# A nanobody against a MarR family regulator

A histidine on one helix of the target meets both a tyrosine and a tryptophan of the starting nanobody. That target is a MarR family winged helix-turn-helix transcriptional regulator from Maricaulis. All structures and binding effects here come from computation rather than measurement.

Target sequence: MSDIPHFDGRAAFLLRTQRFMDRLTEQLDRALAARGLSITVQQAGCVQALFHAGPASLARLAAELGISHQLVSHRINGLVRLGHVETSPDPQDARKRVVSLTVSGRDQAECLQPFLDGLDAAYADLFSEIGVDLNTAVEAATQGLSTRPVLDRMSGVLAAPV

Starting nanobody: QVQLVETGGGLVQPGGSLKLSCAASGSISGIDSMGWYRQAPGKQRELVATMYTDGSIISEDSVKGRFTISRDNAKNTVYLQMNSLKPEDTAVYYCNAVNPALLRRYYWGQGTQVTVSS

Computed backbone of the complex, before any changes:
Amino acid sequence: MSDIPHFDGRAAFLLRTQRFMDRLTEQLDRALAARGLSITVQQAGCVQALFHAGPASLARLAAELGISHQLVSHRINGLVRLGHVETSPDPQDARKRVVSLTVSGRDQAECLQPFLDGLDAAYADLFSEIGVDLNTAVEAATQGLSTRPVLDRMSGVLAAPV
Amino acid sequence: QVQLVETGGGLVQPGGSLKLSCAASGSISGIDSMGWYRQAPGKQRELVATMYTDGSIISEDSVKGRFTISRDNAKNTVYLQMNSLKPEDTAVYYCNAVNPALLRRYYWGQGTQVTVSS
């Protein structure tokens, strides 16, 4: 017997999307390692921001990455343990910490640039094979949810709540 | 790939105004933010202002109240209106766009010089 999905058809979208993201993340982490990088997919955003935009506070990194201050702090701590990032007091406010790439962190970021070119090509190949550009499709779906939320799309089919 | 073309730099006297423009083209469907960074001679590149697709804005404190970021979604263009310009605003201003995919991809224009001098 094959896998027994909890849902069939379009109702399984959330589960299938999660499985896709898990597989992609696992393959990307393996691909990063195979190319000599020691950073993970989740750390790459911090590395990219520091490489392109320069040293930053945790608050600025959190705002730029669109994630919580606590999550940025956890990712930065991991990069410090790897030796790719260092922190120092802010020259204008010693209570604040400024995060910057080390020499090895800058080397990681430089290796990441051609990796991203390869990844872009891999996505193009995959999307051509399946007949749809998933970036474009996901953006259109996201905009559709902003325009007319899921509940509104259900209202023409569902009975009124009791 | 994403191409960014900046215009609007130039020489201006202190207290003057300039409006920078940046048009994005190419594979722009994945971009979630566009904005401006600047780099003065001998200094590191620093954020000036960024606007996200949801309309939220991040800007540096030193330019708040003087610089205004705006966008034209139909033209995929972001603007920086710079008022009350000071000599310390002299820099090359770079347009930036970000694709927030898992690894985040940053795109940069070639830069436009802004010089504030009497």

Numbering is sequential along each chain, with no antibody scheme. Every mutation is in the binder, and each variant is compared with its parent, the best design so far.

## 1. Arginine at 106

What does Y106→R do in CDR3?

Predicted binding is about the same, and the parent stays. The tyrosine lies against target Q48, A49 and H52. Arginine keeps only H52 but forms a salt bridge with target E64, perhaps offsetting the lost packing. Contacts elsewhere also shift.

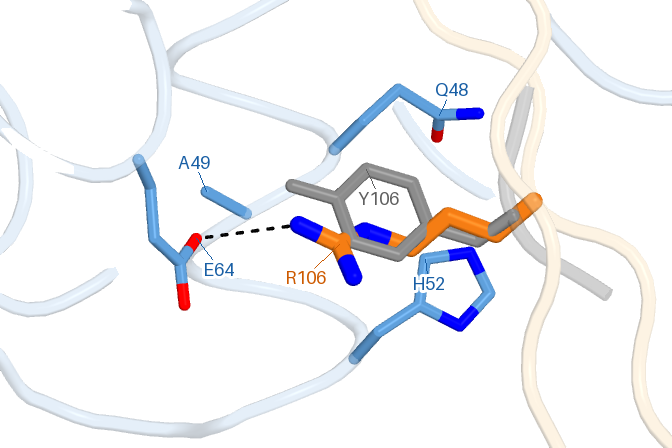
Y106→R, with the old side chain gray, the new one orange and target Q48, A49, H52 and E64 blue. The close-ups each come from a single predicted structure, whose polar contacts are dashed; some don't hold up in repeat predictions, and the text doesn't count them.

## 2. Charges at 29 and 58

How does S29→D/I58→K fare?

The pair is expected to hurt and is dropped. In the parent, S29 in CDR1 grazes target T136 and E139, while I58 in CDR2 rests on A63 and E64. The variant cannot be placed reliably, and neither mutation can be blamed alone.

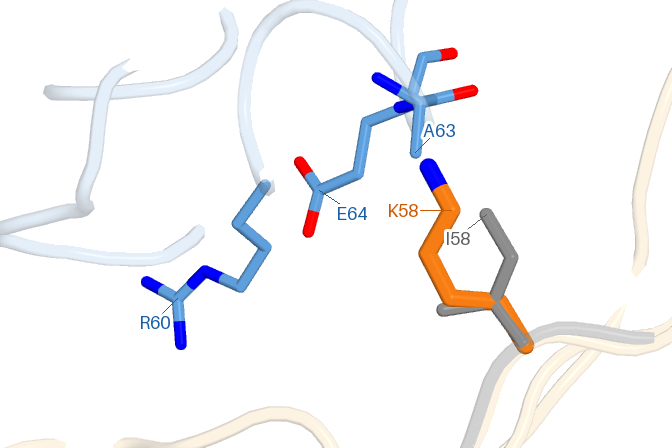
I58→K, laid onto the parent's pose near target R60, A63 and E64.

## 3. Glutamine at 104

What follows from R104→Q in CDR3?

It is predicted to improve binding and is carried forward. Glutamine keeps arginine's packing against target G45 and L65 and its hydrogen bonds to Q48 and E64, while adding packing against Q48. A neutral side chain may settle better on this patch. Nearby, binder A101 and L102 gain contacts with target Y123 and L119, though L103 loses V41 and F115.

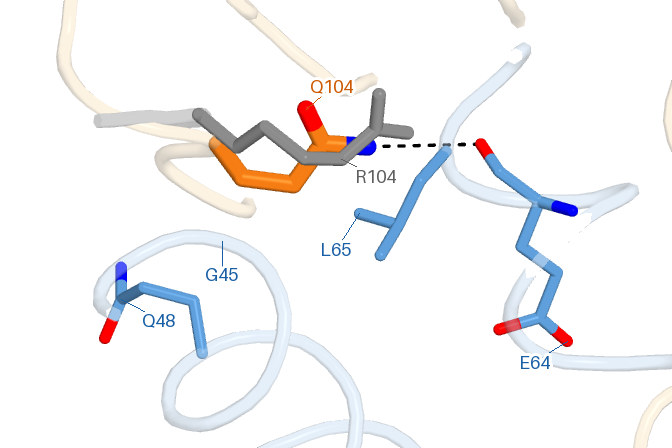
R104→Q beside target G45, Q48, E64 and L65.

## 4. Phenylalanine at 102

What happens with L102→F in CDR3?

It is predicted to impair binding severely, so leucine stays. L102 nestles against target L119, D120 and Y123, whereas the variant has no dependable bound model. Phenylalanine is also hydrophobic, so its rigid bulk may be the difficulty.

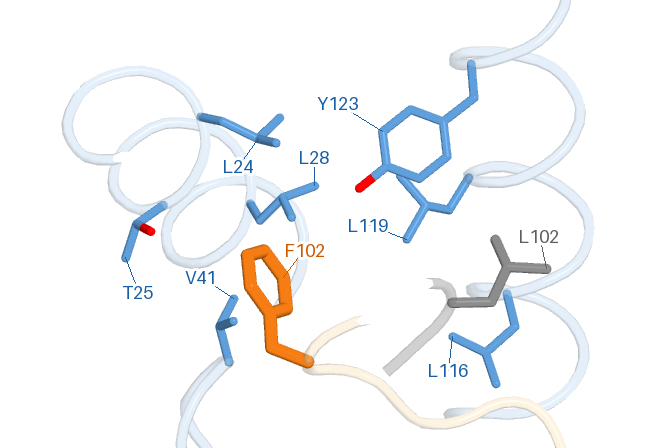
L102→F, laid onto the parent's pose among target residues including L28, L119 and Y123.

## 5. Lysine at 102

How does L102→K compare with the parent?

This mutation is expected to hurt greatly and is discarded. No convincing complex emerges. Lysine would replace a branched hydrocarbon beside target L119 and Y123 with a charged chain, a cost that nearby D120 apparently cannot repay.

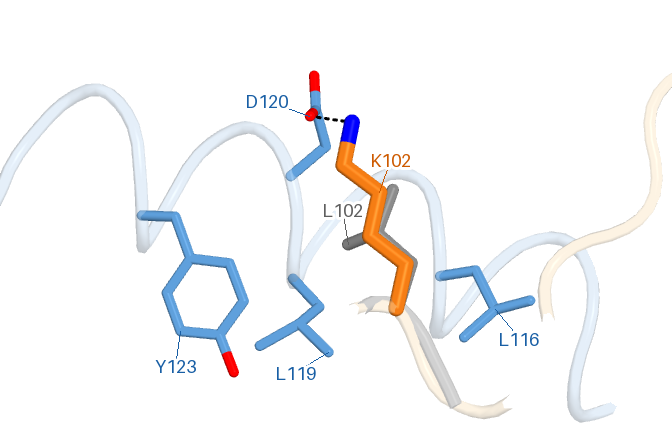
L102→K near target L116, L119, D120 and Y123.

## 6. Proline at 29, phenylalanine at 103

What is the effect of S29→P/L103→F?

Together they are predicted to impair binding sharply, and neither is kept. Binder S29 only brushes the target, but L103 in CDR3 sits against target A44, L116 and L119. A ring might crowd that patch, or proline might distort CDR1; the variant's placement is too uncertain to tell.

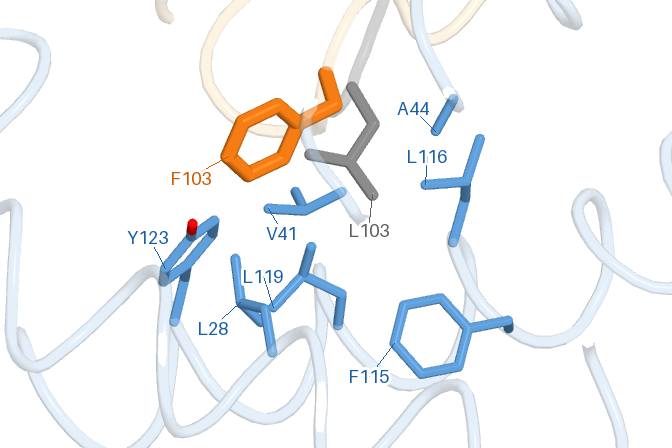
L103→F among target residues including V41, A44, L116 and L119.

## 7. Serine at 105

What does R105→S change in CDR3?

It is expected to hurt badly, leaving the parent in place. Arginine lies along target L116 and forms a salt bridge with D117. The variant lacks a reliable pose, but short, neutral serine can probably do neither job.

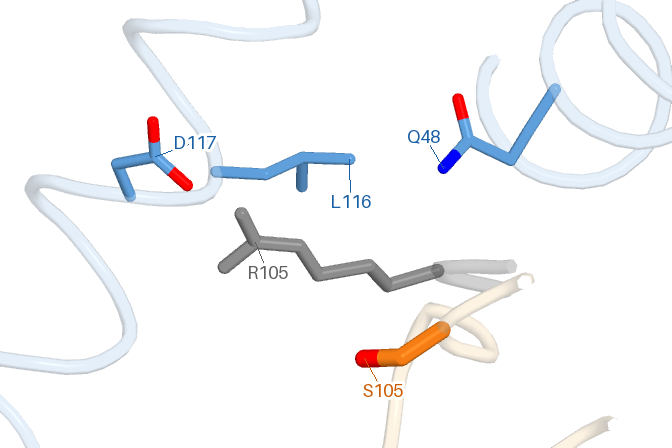
R105→S beside target Q48, L116 and D117.

## 8. Lysine at 29

How does S29→K play out in CDR1?

Lysine is predicted to impair binding and is not adopted. Serine skims target D133, N135, T136 and E139; lysine skims the last three and forms no salt bridge. The backbone of binder A101 also loses its hydrogen bond to target Y123, which may matter more than these faint local contacts.

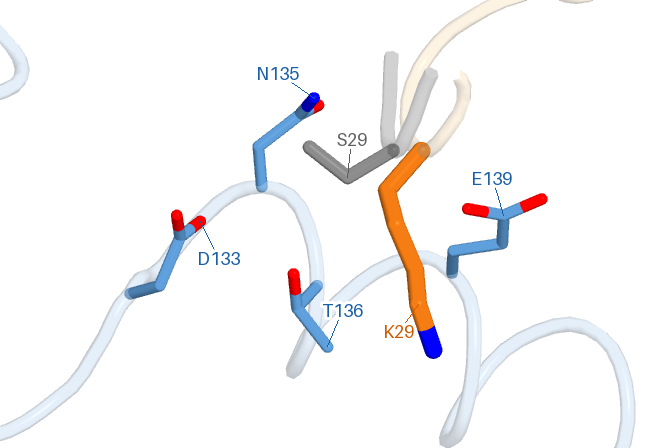
S29→K near target D133, N135, T136 and E139.

## 9. Glutamine at 103

What comes of L103→Q?

It is expected to hurt greatly, and leucine remains. The parent's packing against target A44, L116 and L119 gives way to an uncertain pose. A polar amide probably finds few hydrogen-bond partners among these nonpolar side chains.

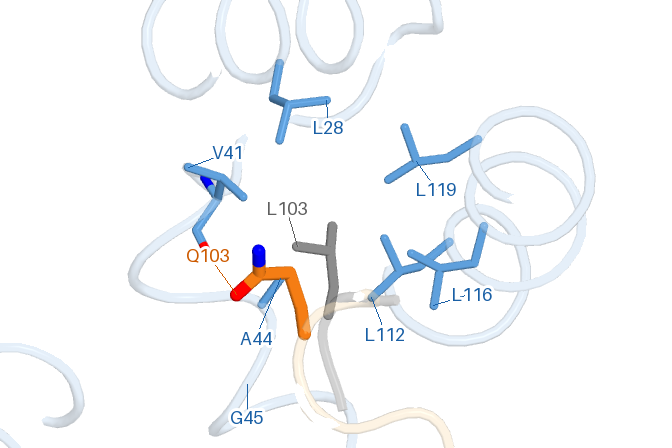
L103→Q among target residues including V41, A44, L116 and L119.

## 10. Phenylalanine at 52, arginine at 102

Where does Y52→F/L102→R lead?

The combination is predicted to impair binding severely and is set aside. It yields no trustworthy complex. Phenylalanine lacks the hydroxyl with which Y52 in CDR2 can bond to the backbone of target E64, and arginine brings charge toward target L119 and Y123. The other variants at 102 suggest that arginine could suffice to explain the loss.

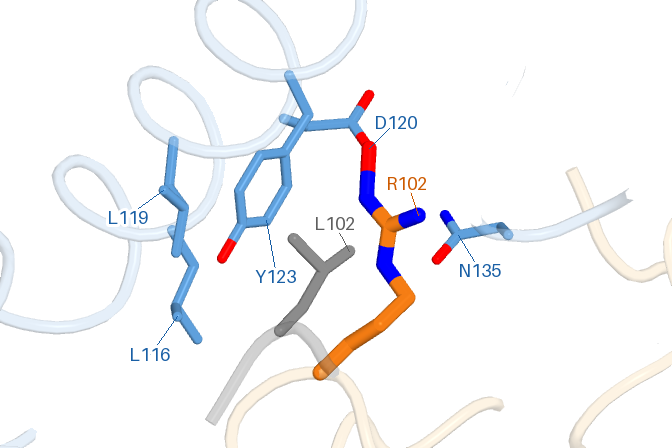
L102→R near target L116, L119, D120, Y123 and N135.

## 11. Lysine at 106

What does Y106→K do?

It is expected to hurt heavily, so the parent stands. Lysine removes the ring lying against target Q48, A49 and H52, and the binder's position becomes uncertain. Arginine is tolerated here in the starting design, perhaps because its flat end partly mimics a ring, though the parents differ.

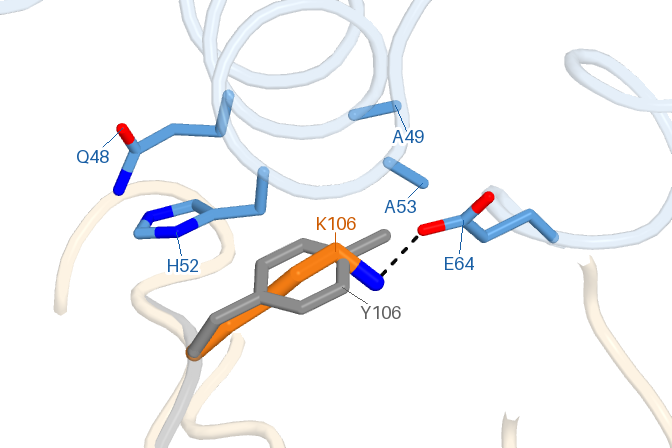
Y106→K beside target Q48, A49, H52, A53 and E64.

## 12. Tryptophan at 106

And what about Y106→W?

Tryptophan is expected to help and joins the parent. It retains tyrosine's contacts with target Q48, A49 and H52 and reaches A53 and E64 as well. The broader ring probably covers this helix face more fully.

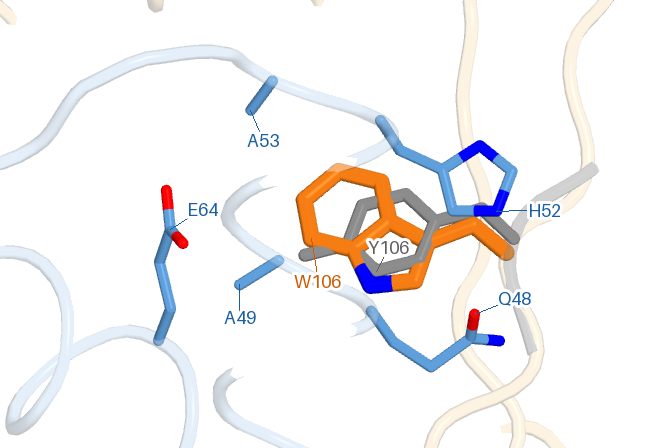
Y106→W beside target Q48, A49, H52, A53 and E64.

## 13. Leucine at 105

How does R105→L fare?

It is predicted to impair binding greatly, and arginine is retained. Leucine could in principle touch target L116 but cannot replace the salt bridge to D117. With no reliable complex to inspect, a need for positive charge remains an inference, one that also fits serine.

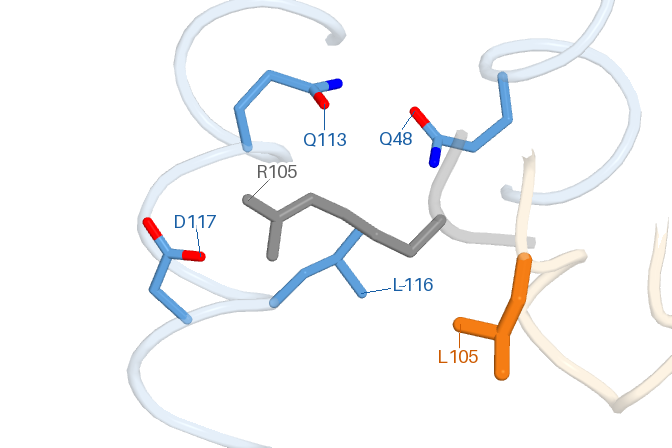
R105→L near target Q48, Q113, L116 and D117.

## 14. Isoleucine at 103, asparagine at 105

What happens with L103→I/R105→N?

This pair is expected to hurt severely and goes no further. Isoleucine moves the branch point of a side chain fitted against target V41, A44, L116 and L119, while asparagine gives up the charge facing D117. No credible pose results, and either mutation could be responsible.

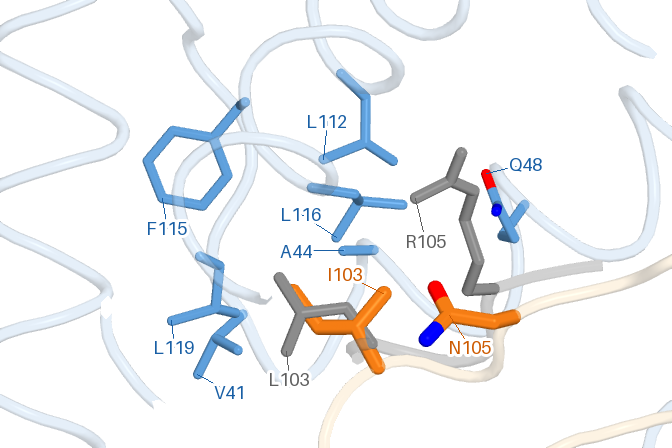
L103→I/R105→N with target residues including V41, A44, L116 and L119.

## 15. Threonine at 106

What is the effect of W106→T?

Threonine is predicted to impair binding sharply, so tryptophan stays. The parent's ring spans target Q48, A49, H52, A53 and E64. The variant cannot be positioned with confidence, plausibly because threonine is too small to cover that surface.

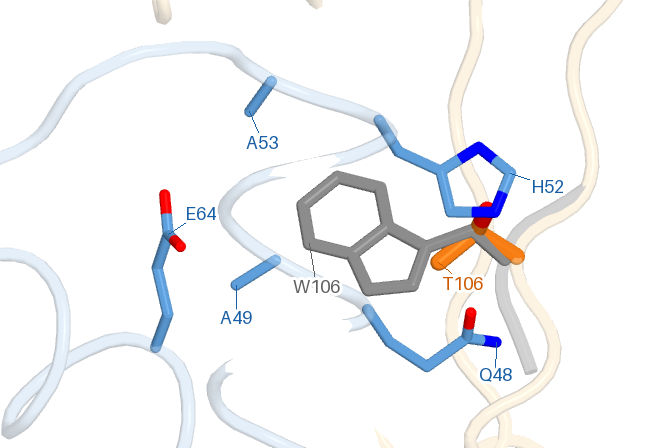
W106→T, laid onto the parent's pose beside target Q48, A49, H52, A53 and E64.

## 16. Asparagine at 53, tryptophan at 104

What comes of T53→N/Q104→W?

The pair is predicted to improve binding greatly, and both are kept. Like glutamine, W104 lies against target G45, Q48 and L65 and bonds to Q48 through its backbone. N53 in CDR2 grazes target E139, whereas threonine has no steady contact. Binder S29 gains a hydrogen bond to target D133, and L103 loses touch with A44. The large ring may bury more surface over the glycine, but neither mutation is tested alone.

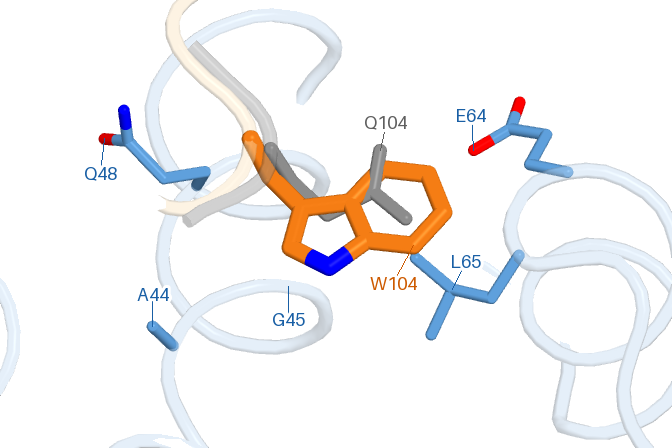
Q104→W beside target A44, G45, Q48, E64 and L65.

## What this target wants from a binder

The best design carries T53→N/R104→W/Y106→W and is predicted to bind far better than the start.

Final nanobody: QVQLVETGGGLVQPGGSLKLSCAASGSISGIDSMGWYRQAPGKQRELVATMYNDGSIISEDSVKGRFTISRDNAKNTVYLQMNSLKPEDTAVYYCNAVNPALLWRWYWGQGTQVTVSS

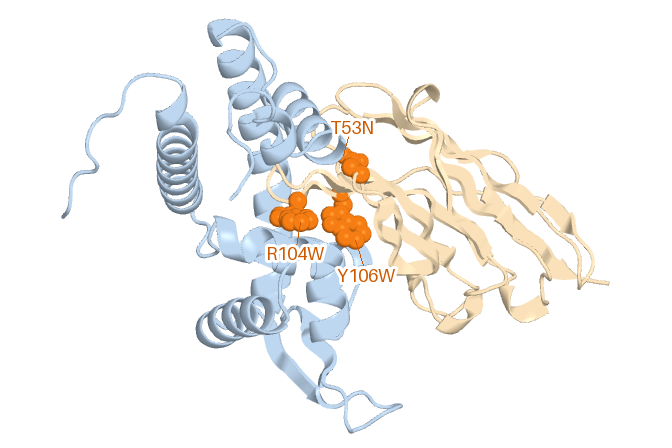
The final complex, with the target pale blue, the binder pale orange and side chains that differ from the start as orange spheres.

The predictions favor an interface carried by CDR3. They prefer leucines at 102 and 103, against the hydrophobic surface around target L119, and arginine at 105, paired with target D117. Tryptophan suits 106, over target H52, and also 104, over G45 and L65, at least alongside binder N53. Around this core, binder Y37 and Y52 hydrogen-bond to target E64, binder E60 pairs with target R60, and binder W108 meets target H52.

The predictions argue against a ring or positive charge at 102, a polar amide at 103, neutral replacements at 105, lysine or threonine at 106, and lysine at 29. Added bulk is favored selectively: large rings suit the surface around target Q48, while the patch around L119 does best with leucine among the residues tried.